# Nanobody substitutions against a Bacillaceae IDEAL domain-containing protein

A leucine on a loop of the target, an IDEAL domain-containing protein from Bacillaceae, sits at the centre of the site, where the nanobody's CDR1, CDR3 and framework converge. No experiment stands behind these results: the structures and the effects on binding are all computed predictions.

Target sequence: MQAEHFKIKGMEQQFVEFRYMEYNILLTRFEKIRVESSSEEARFLYFIYIFRKENKVVGKNQDKQTFNIICFNRVYHTYNEFMQNIDAILSEYILDEEELWKCLKLAKKLNPDYIRKLMNKE

Starting nanobody: QVQLQESGGGLVQAGGSLRLSCAASGTTFSSYNFGWYRQAPGKERELVAGINTNGNTNYADSVKSRFTISRDNAKNTVYLQMNSLKPEDTAVYYCAAITFRGGFRRYWGQGTQVTVSS

Predicted structure:
């Protein structure tokens, strides 16, 4: 009995972080725990989360805390749908061409075929 | 083809304020993102403030809380309110219109000089 696929408890997370100006951009693929269907829609979720950090003084002691202010988030069910949408979304936040292309290049690491090939080295 | 004209630059003492304007023509203004960039002599042009089509704004650390970008879609104009100016803010300020459709496109204004004396 051989494991053809690396699965763990809960959703397996693969992610990319990118920062541009005040924006923090998190691009994530979650793999659902064992699903009988082989369809990508049944196995994966793709997430874009864009936020900025804000420091606020809170509590009785006037302590500084950092909060994430959500600027944009969206979930997609296939890699192709994800990649077809994120260029327009990211172009609203990344106003430098070289930085936009860097971020999109990093997003390609979320391709499930890419990761499976690397882990199998086939 | 979009055309951009900046105005409102000049000489100001440290601690003072200026408001820059960027009038846009030849385009559908509301469909563009805009940025204010600056370039000091011998330095690379840098984005200091951006505003997207949804009105979300973003600032460089060096100007955060002192500068405010805004847009008026009815007047096809982008503004940069600059308060608490420092000599380090001395630069040519450029407005840019930015869009993405199959490729990144950025259109520049001619620039306006801001000089902050100590």
């Amino acid at each position: 009995m051989q494991a053809e696929h690396f699965k763990i408890k809960g959703m397996e997370q693969q992610f990319v972080e990118f920062r541009y100006m005040e924006y923090n951009i998190l691009l994530t693929r979650f793999e659902k725990i064992r699903v009988e269907s082989s369809s990508e829609e049944a196995r994966f979720l793709y997430f874009i989360y864009i936020f900025r950090k804000e420091n606020k003084v809170v509590g009785k002691n006037q302590d500084k805390q950092t909060f994430n202010i959500i600027c944009f988030n969206r979930v997609y069910h296939t890699y192709n749908e994800f990649m077809q949408n994120i260029d327009a979304i990211l172009s609203e936040y990344i106003l430098d061409e070289e930085e936009l292309w860097k971020c999109l290049k990093l997003a390609k690491k979320l391709n499930p075929d890419y990761i499976r090939k690397l882990m199998n080295k086939e | 083809q979009v055309q951009l004209q900046e105005s409102g630059g000049g000489l100001v003492q440290a601690g003072g304020s200026l408001r820059l304007s960027c009038a846009a023509s030849g385009t559908t203004f509301s469909s563009y993102n805009f940025g204010w960039y600056r370039q000091a002599p011998g330095k690379e042009r840098e984005l200091v403030a951006g505003i997207n089509t949804n009105g979300n704004t973003n600032y460089a650390d060096s100007v955060k809380s002192r500068f405010t970008i805004s847009r008026d879609n009815a007047k096809n104009t982008v503004y940069l309110q600059m308060n608490s100016l420092k000599p380090e803010d001395t630069a040519v300020y450029y407005c840019a219109a930015i869009t993405f459709r199959g490729g990144f496109r950025r259109y520049w204004g001619q620039g306006t000089q801001v000089t902050v004396s100590s």

Numbering is sequential along each chain and follows no antibody scheme. The central leucine, target L95, lies against binder N33, L47, I98 and F104, while binder Y37 and R106 hydrogen-bond to its backbone. On one side, CDR2 meets target M21, E22 and Y23 and the helical E92 and Y93. On the other, CDR3 reaches the target helices bearing D87, S91, E97 and L100. Each mutant is built from and compared with the reference, the best design so far.

## 1. F104L

Leucine replaces F104, a CDR3 residue that rests against target L95, D96 and E97. The modelled interface deteriorates sharply, and the starting design remains the reference. No reliable binding pose emerges, which suggests that a smaller aliphatic side chain cannot cover this patch as a flat ring does.

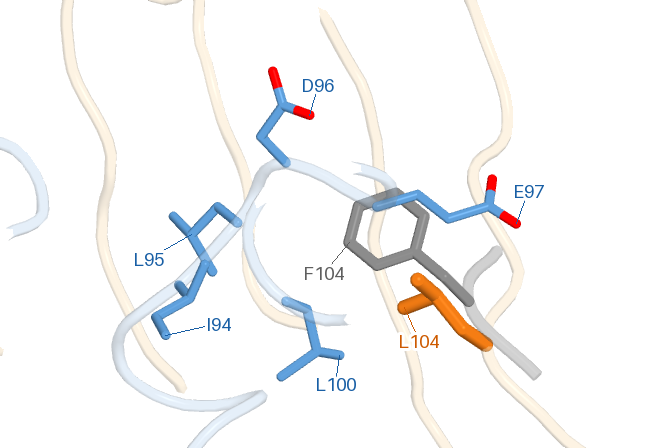
F104L beside target L95, D96 and E97, with the old side chain gray, the new one orange and target residues blue. Only one of the repeated predictions is pictured each time, with dashes for its possible hydrogen bonds; the text goes by what most predictions agree on, which may be fewer bonds.

## 2. G50N and I98L

Both substitutions lie near target L95, which G50 in CDR2 grazes and I98 in CDR3 packs against. With this pair the modelled interface deteriorates, and neither is kept. The mutant cannot be placed confidently. Crowding around the target leucine is plausible, but either substitution could be responsible.

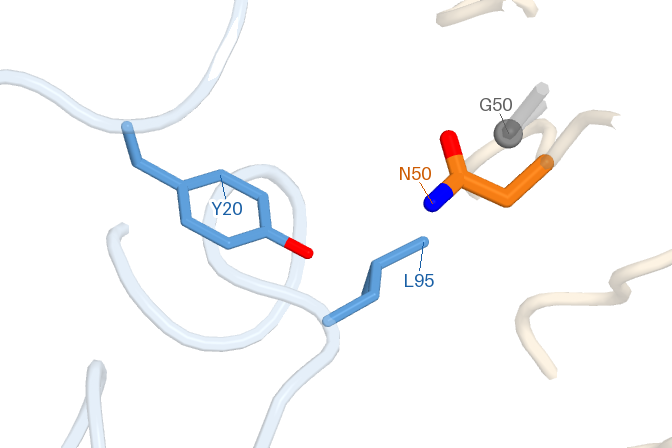
G50N near target Y20 and L95.

## 3. F104W

Tryptophan enlarges the CDR3 ring that lies on target L95, D96 and E97. The modelled interface improves, making this mutant the reference. W104 contacts target D96, E97 and L100, shifting its packing away from L95. Given the leucine result, a broad aromatic face probably suits this junction of loop and helix.

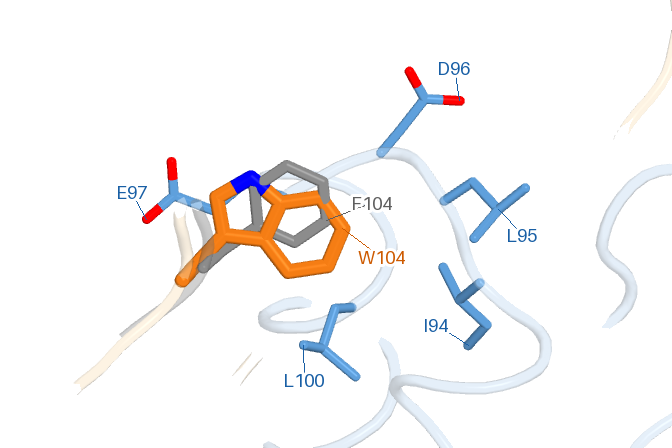
F104W with target L95, D96, E97 and L100.

## 4. Y59R and I98T

In the reference, Y59 of CDR2 hydrogen-bonds through its backbone to target E22, and I98 leans on target L95. Replacing both leaves the modelled interface essentially unchanged, so the reference stands. R59 keeps the backbone bond and adds a salt bridge to E22, while T98 only brushes L95. Binder N56 gains a backbone bond to target Y23. The polar gains may offset the lost packing.

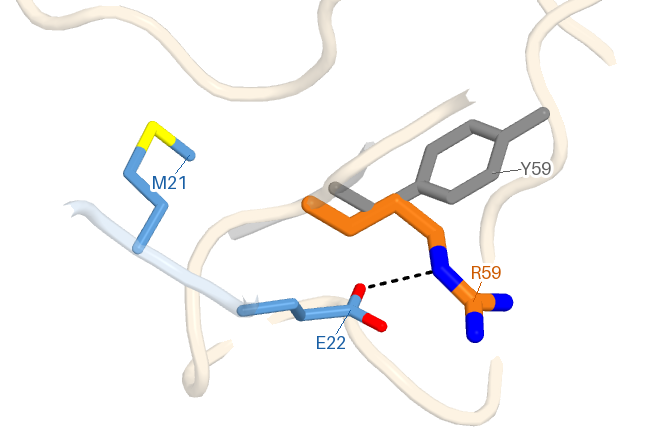
Y59R next to target M21 and E22.

## 5. F34Y and R106L

F34 in CDR1 makes only glancing contact with target L95, as R106 in CDR3 now does with target L95 and D96. The modelled interface deteriorates, and the pair is dropped. Y34 remains marginal, L106 has no consistent partner, and binder N58 loses its packing against target E22. Removing a positive charge near the acidic target D96 may contribute, although the contacts do not settle the cause.

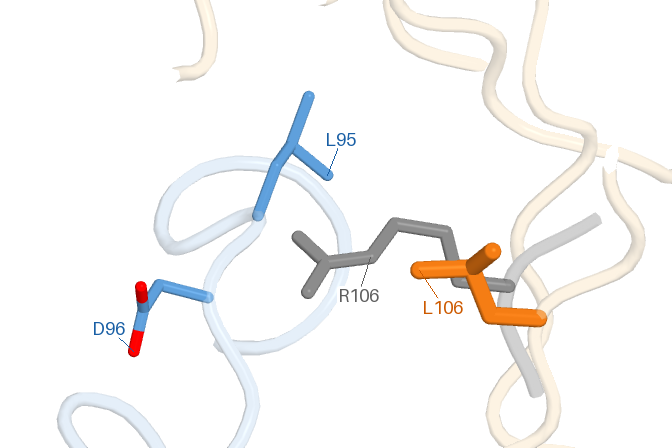
R106L near target L95 and D96.

## 6. F100V

Valine replaces the CDR3 phenylalanine that spans target D87, S91, L100 and W101. A large deterioration of the modelled interface follows, so F100 stays. The mutant has no dependable pose. Valine is probably too short to cover this helical surface, and it has no polar group with which to compensate.

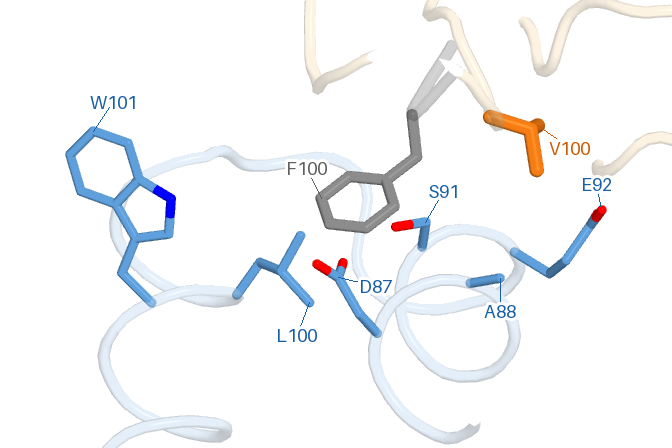
F100V facing target D87, S91, L100 and W101.

## 7. G50Y

This substitution puts a large ring at binder G50, which scarcely reaches target L95. The modelled interface deteriorates severely, and glycine is retained. No convincing complex is predicted. The likely difficulty is space, since a bulky side chain here could hold CDR2 away from the target.

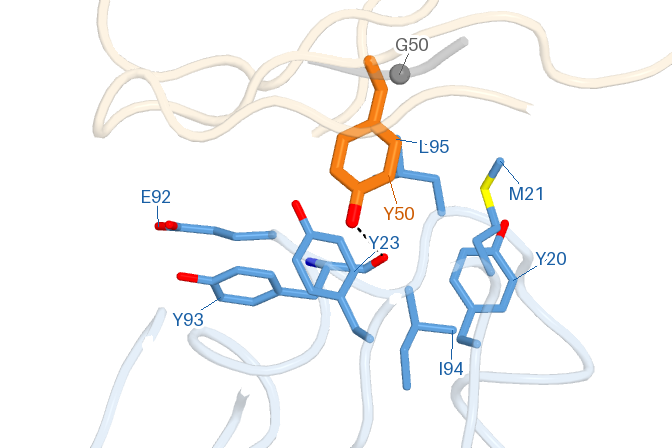
G50Y among target Y20, M21, Y23, Y93 and L95.

## 8. N58T

Threonine takes the place of N58, a CDR2 residue lying across target M21, E22 and Y23. Here the modelled interface improves greatly, and N58T joins F104W in the reference. T58 still packs against M21 and Y23 and now hydrogen-bonds to the backbone of E22. Its compact shape appears to fit this spot, offering a hydroxyl to the main chain and a methyl group to the nonpolar neighbours.

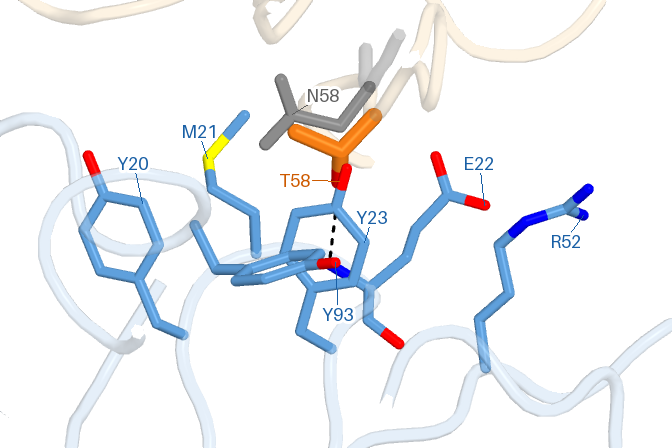
N58T against target M21, E22 and Y23.

## 9. F100N

Binder F100, which in this reference covers target D87, A88, S91 and L100, becomes asparagine. The modelled interface holds steady, and the substitution is not adopted. N100 hydrogen-bonds to target D87 and S91 and stays packed against S91. Polar bonds apparently make up for the missing ring.

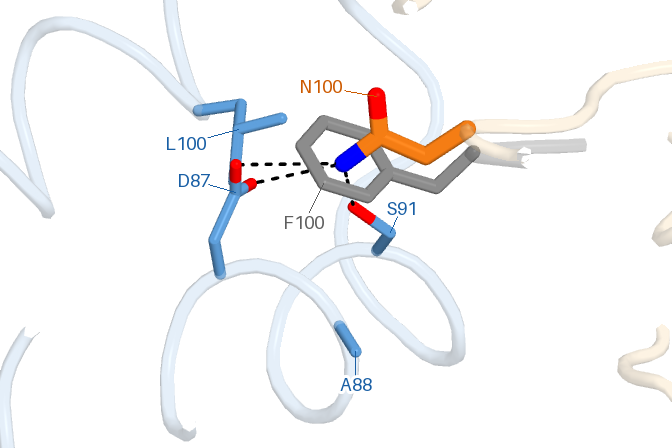
F100N with target D87, A88, S91 and L100.

## 10. N33Q

Glutamine lengthens N33 of CDR1, which bonds to the backbone of target S91 and touches target E92 and L95. The modelled interface deteriorates, leaving the reference in place. Q33 makes the same contacts, so they do not explain the result. Fitting a longer, more flexible chain into the same space may carry a cost.

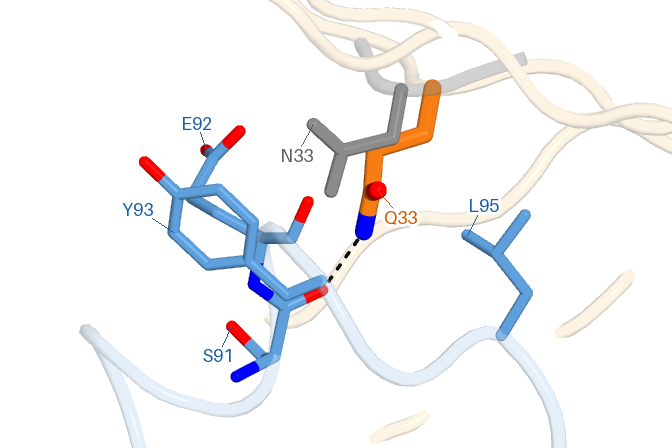
N33Q beside target S91, E92 and L95.

## 11. T53I and T58N

T53 in CDR2 packs against target E92 and hydrogen-bonds to it through both backbone and side chain. T58 contacts target M21 and Y23 and bonds to the E22 backbone. Exchanging both makes the modelled interface deteriorate markedly, and the threonines stay.

I53 and N58 keep the packing but lose these hydrogen bonds. Binder N54 gains a bond to target E92, while binder N33 stops packing against it. Reversing N58T probably accounts for part of the decline, and the share due to T53I is unknown.

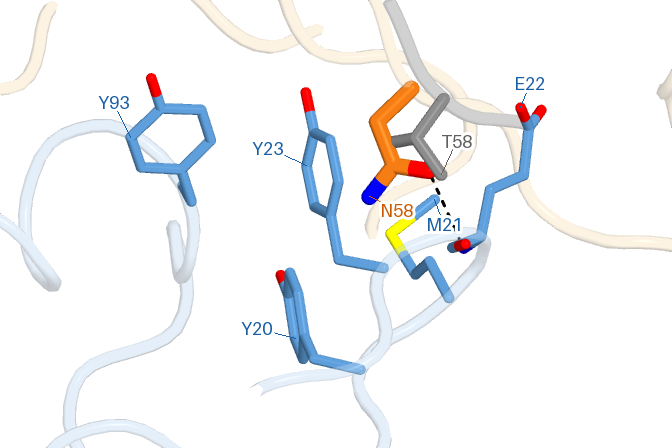
T58N alongside target M21, E22 and Y23.

## 12. T58L and I98G

This mutant removes the T58 hydroxyl beside target M21, E22 and Y23, along with the I98 side chain that meets target L95. The modelled interface deteriorates steeply, and both substitutions are discarded.

L58 packs along target Y20 to Y23 without the hydrogen bond, and G98 makes no lasting contact. Binder T57 gains a backbone bond to target R52, but binder N56 and K64 lose packing against target Y93 and E22, respectively. The missing bond, a gap beside L95, or both may outweigh the wider packing.

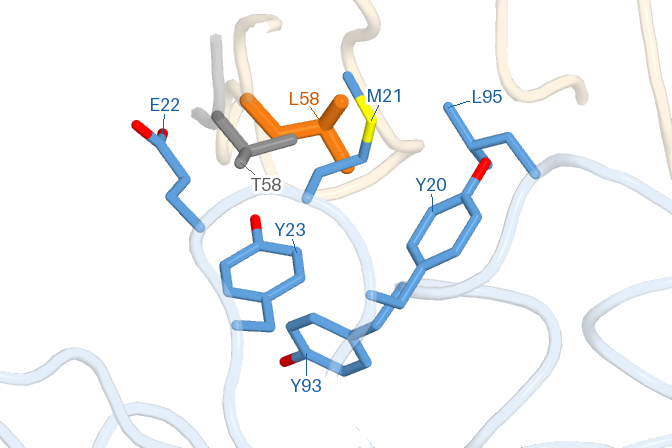
T58L along target Y20, M21, E22 and Y23.

## 13. F100R

Arginine replaces the binder ring over target D87, A88, S91 and L100. There is no appreciable change in the modelled interface, and the reference keeps F100. R100 forms a salt bridge with target D87 and rests on S91. As with asparagine, engaging the polar side of this patch seems a fair exchange for aromatic packing, an option valine lacks.

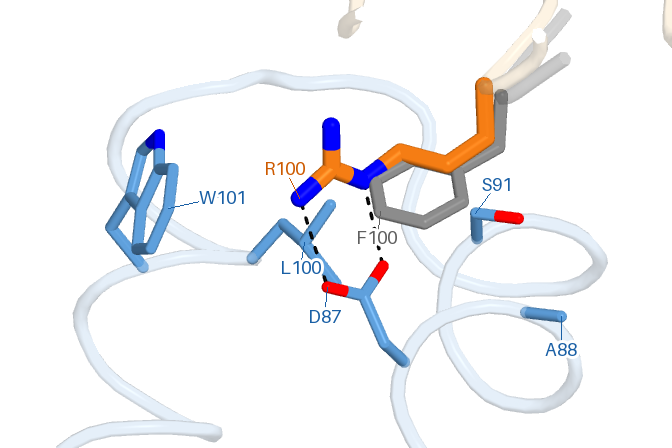
F100R near target D87, S91 and L100.

## 14. G50S and Y59W

Binder G50 skims target L95, and the backbone of binder Y59 bonds to target E22. With serine and tryptophan in their places, the modelled interface deteriorates strongly, and the reference is retained.

S50 still hardly meets L95, while W59 packs against target E22 and R52 without the backbone bond. Binder N56 gains contacts with target I70 and Y93, and binder T57 with R52. In the framework, however, Y37 loses its bond to L95, L47 its packing against L95, and K64 its packing against E22. This pattern suggests a shift of the nanobody, which either substitution could cause.

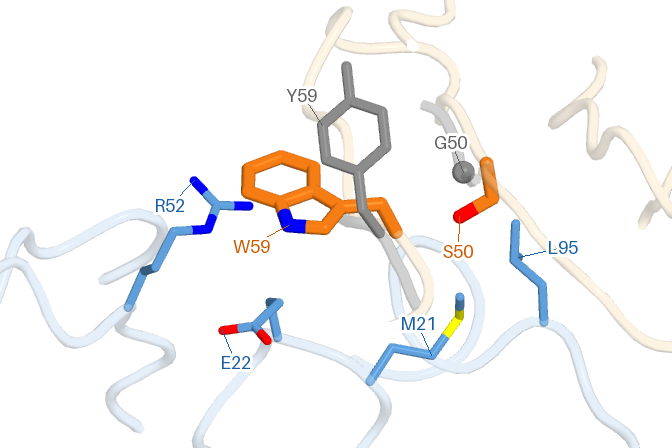
Y59W and G50S with target M21, E22, R52 and L95.

## 15. T53E and Y59K

Charged residues replace binder T53, hydrogen-bonded to target E92, and Y59, whose backbone bonds to target E22. The modelled interface deteriorates drastically, so neither is carried forward. The pose is too uncertain to assign contacts. Repulsion between binder E53 and target E92 is a reasonable suspect, though Y59K may also contribute.

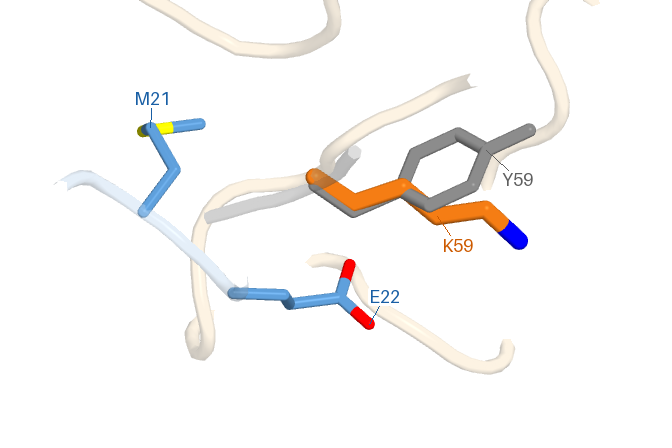
Y59K laid onto the earlier design's pose, near target M21 and E22.

## 16. Y59Q

Binder Y59, with its backbone bond to target E22, now changes alone to glutamine. The modelled interface deteriorates, and tyrosine stays. Q59 preserves the bond, but binder K64 no longer packs against E22. The tyrosine ring may therefore help indirectly, by positioning nearby residues.

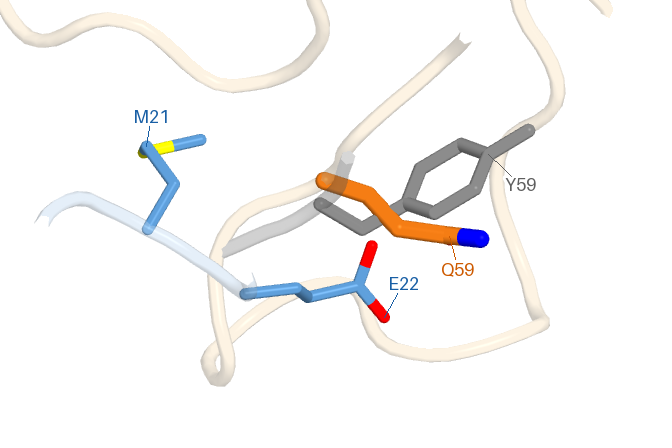
Y59Q beside target M21 and E22.

## 17. G50R

A long, charged side chain replaces binder G50 at its faint contact with target L95. Deterioration of the modelled interface is severe, and the mutant is set aside. No trustworthy pose is found. Every mutant with a side chain here has fared worse, consistent with a need for close approach, although only tyrosine and arginine are tested alone.

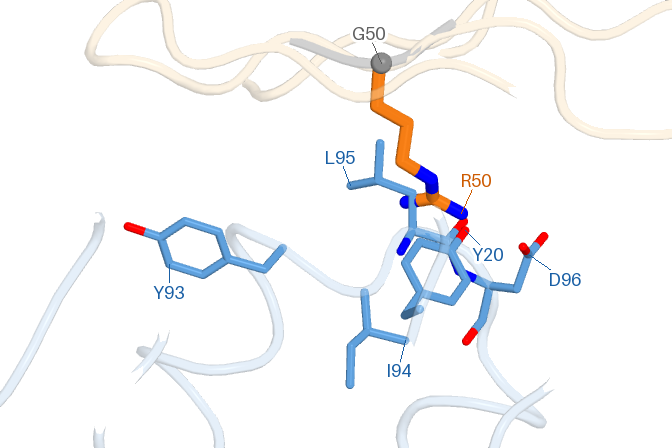
G50R laid onto the earlier design's pose, near target Y20, Y93 and L95.

## 18. N56I

Isoleucine replaces N56 in CDR2, which lies against target C71 and Y93. The modelled interface stays about level, and the reference is unchanged. I56 touches target Y23, I70 and Y93, and binder T57 gains a backbone bond to target R52. This position seems able to trade one set of contacts for another with little net effect.

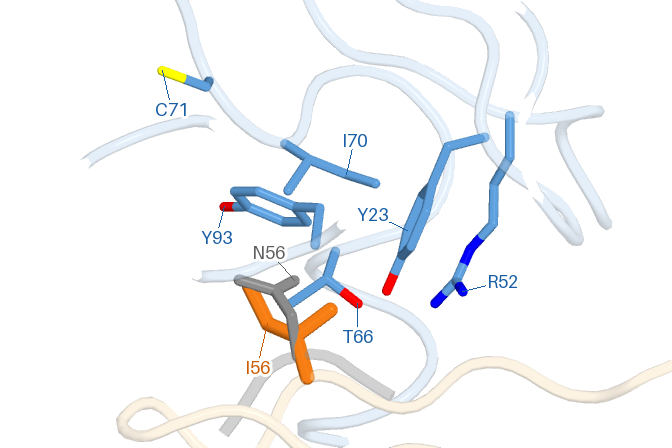
N56I among target Y23, I70, C71 and Y93.

## 19. N33T and I98N

Both original residues pack against target L95, and binder N33 also touches target E92 and bonds to the S91 backbone. With the pair substituted, the modelled interface improves, and this mutant becomes the reference.

T33 keeps the packing but loses the bond, N98 only grazes L95, and binder K64 comes close to the like-charged target R52. These contacts do not explain the gain, and neither substitution can be credited alone.

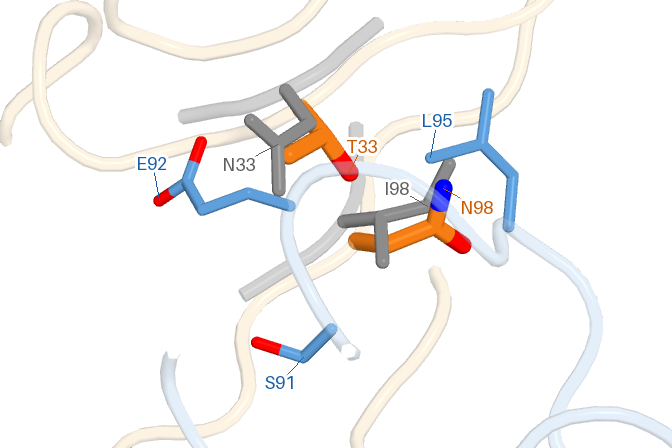
N33T and I98N around target S91, E92 and L95.

## The final design and what the target favors

The best design carries N33T, N58T, I98N and F104W. Its interface is predicted with confidence and is greatly improved over that of the starting model.

Final nanobody: QVQLQESGGGLVQAGGSLRLSCAASGTTFSSYTFGWYRQAPGKERELVAGINTNGNTTYADSVKSRFTISRDNAKNTVYLQMNSLKPEDTAVYYCAANTFRGGWRRYWGQGTQVTVSS

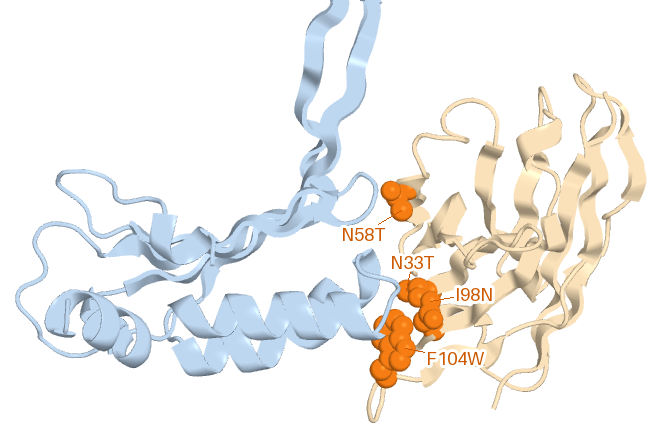
The final complex, with the target pale blue, the binder pale orange and side chains that differ from the start as orange spheres.

The predictions favor a binder that surrounds target L95 without crowding it. Binder T33, L47 and W104 provide packing, Y37 and R106 bond to the leucine's backbone, and G50 appears to leave the necessary room. A hydrophobic side chain at binder position 98 is dispensable, at least alongside T33.

The clearest preferences are for threonine at binder position 58, where it packs and hydrogen-bonds along target M21 to Y23, and for a broad aromatic ring at position 104, over target D96, E97 and L100. The favored design also retains binder N52 and T53 as hydrogen-bonding partners for target E92, and binder Y59 and K64 at target E22. Binder position 100 accepts either phenylalanine or a polar side chain that reaches target D87, and position 56 accepts asparagine or isoleucine.

The predictions disfavor bulk at binder position 50, valine at 100, leucine at 104, and glutamine at 33 or 59. Replacing binder T53 or R106 also looks risky, although that evidence comes only from paired substitutions.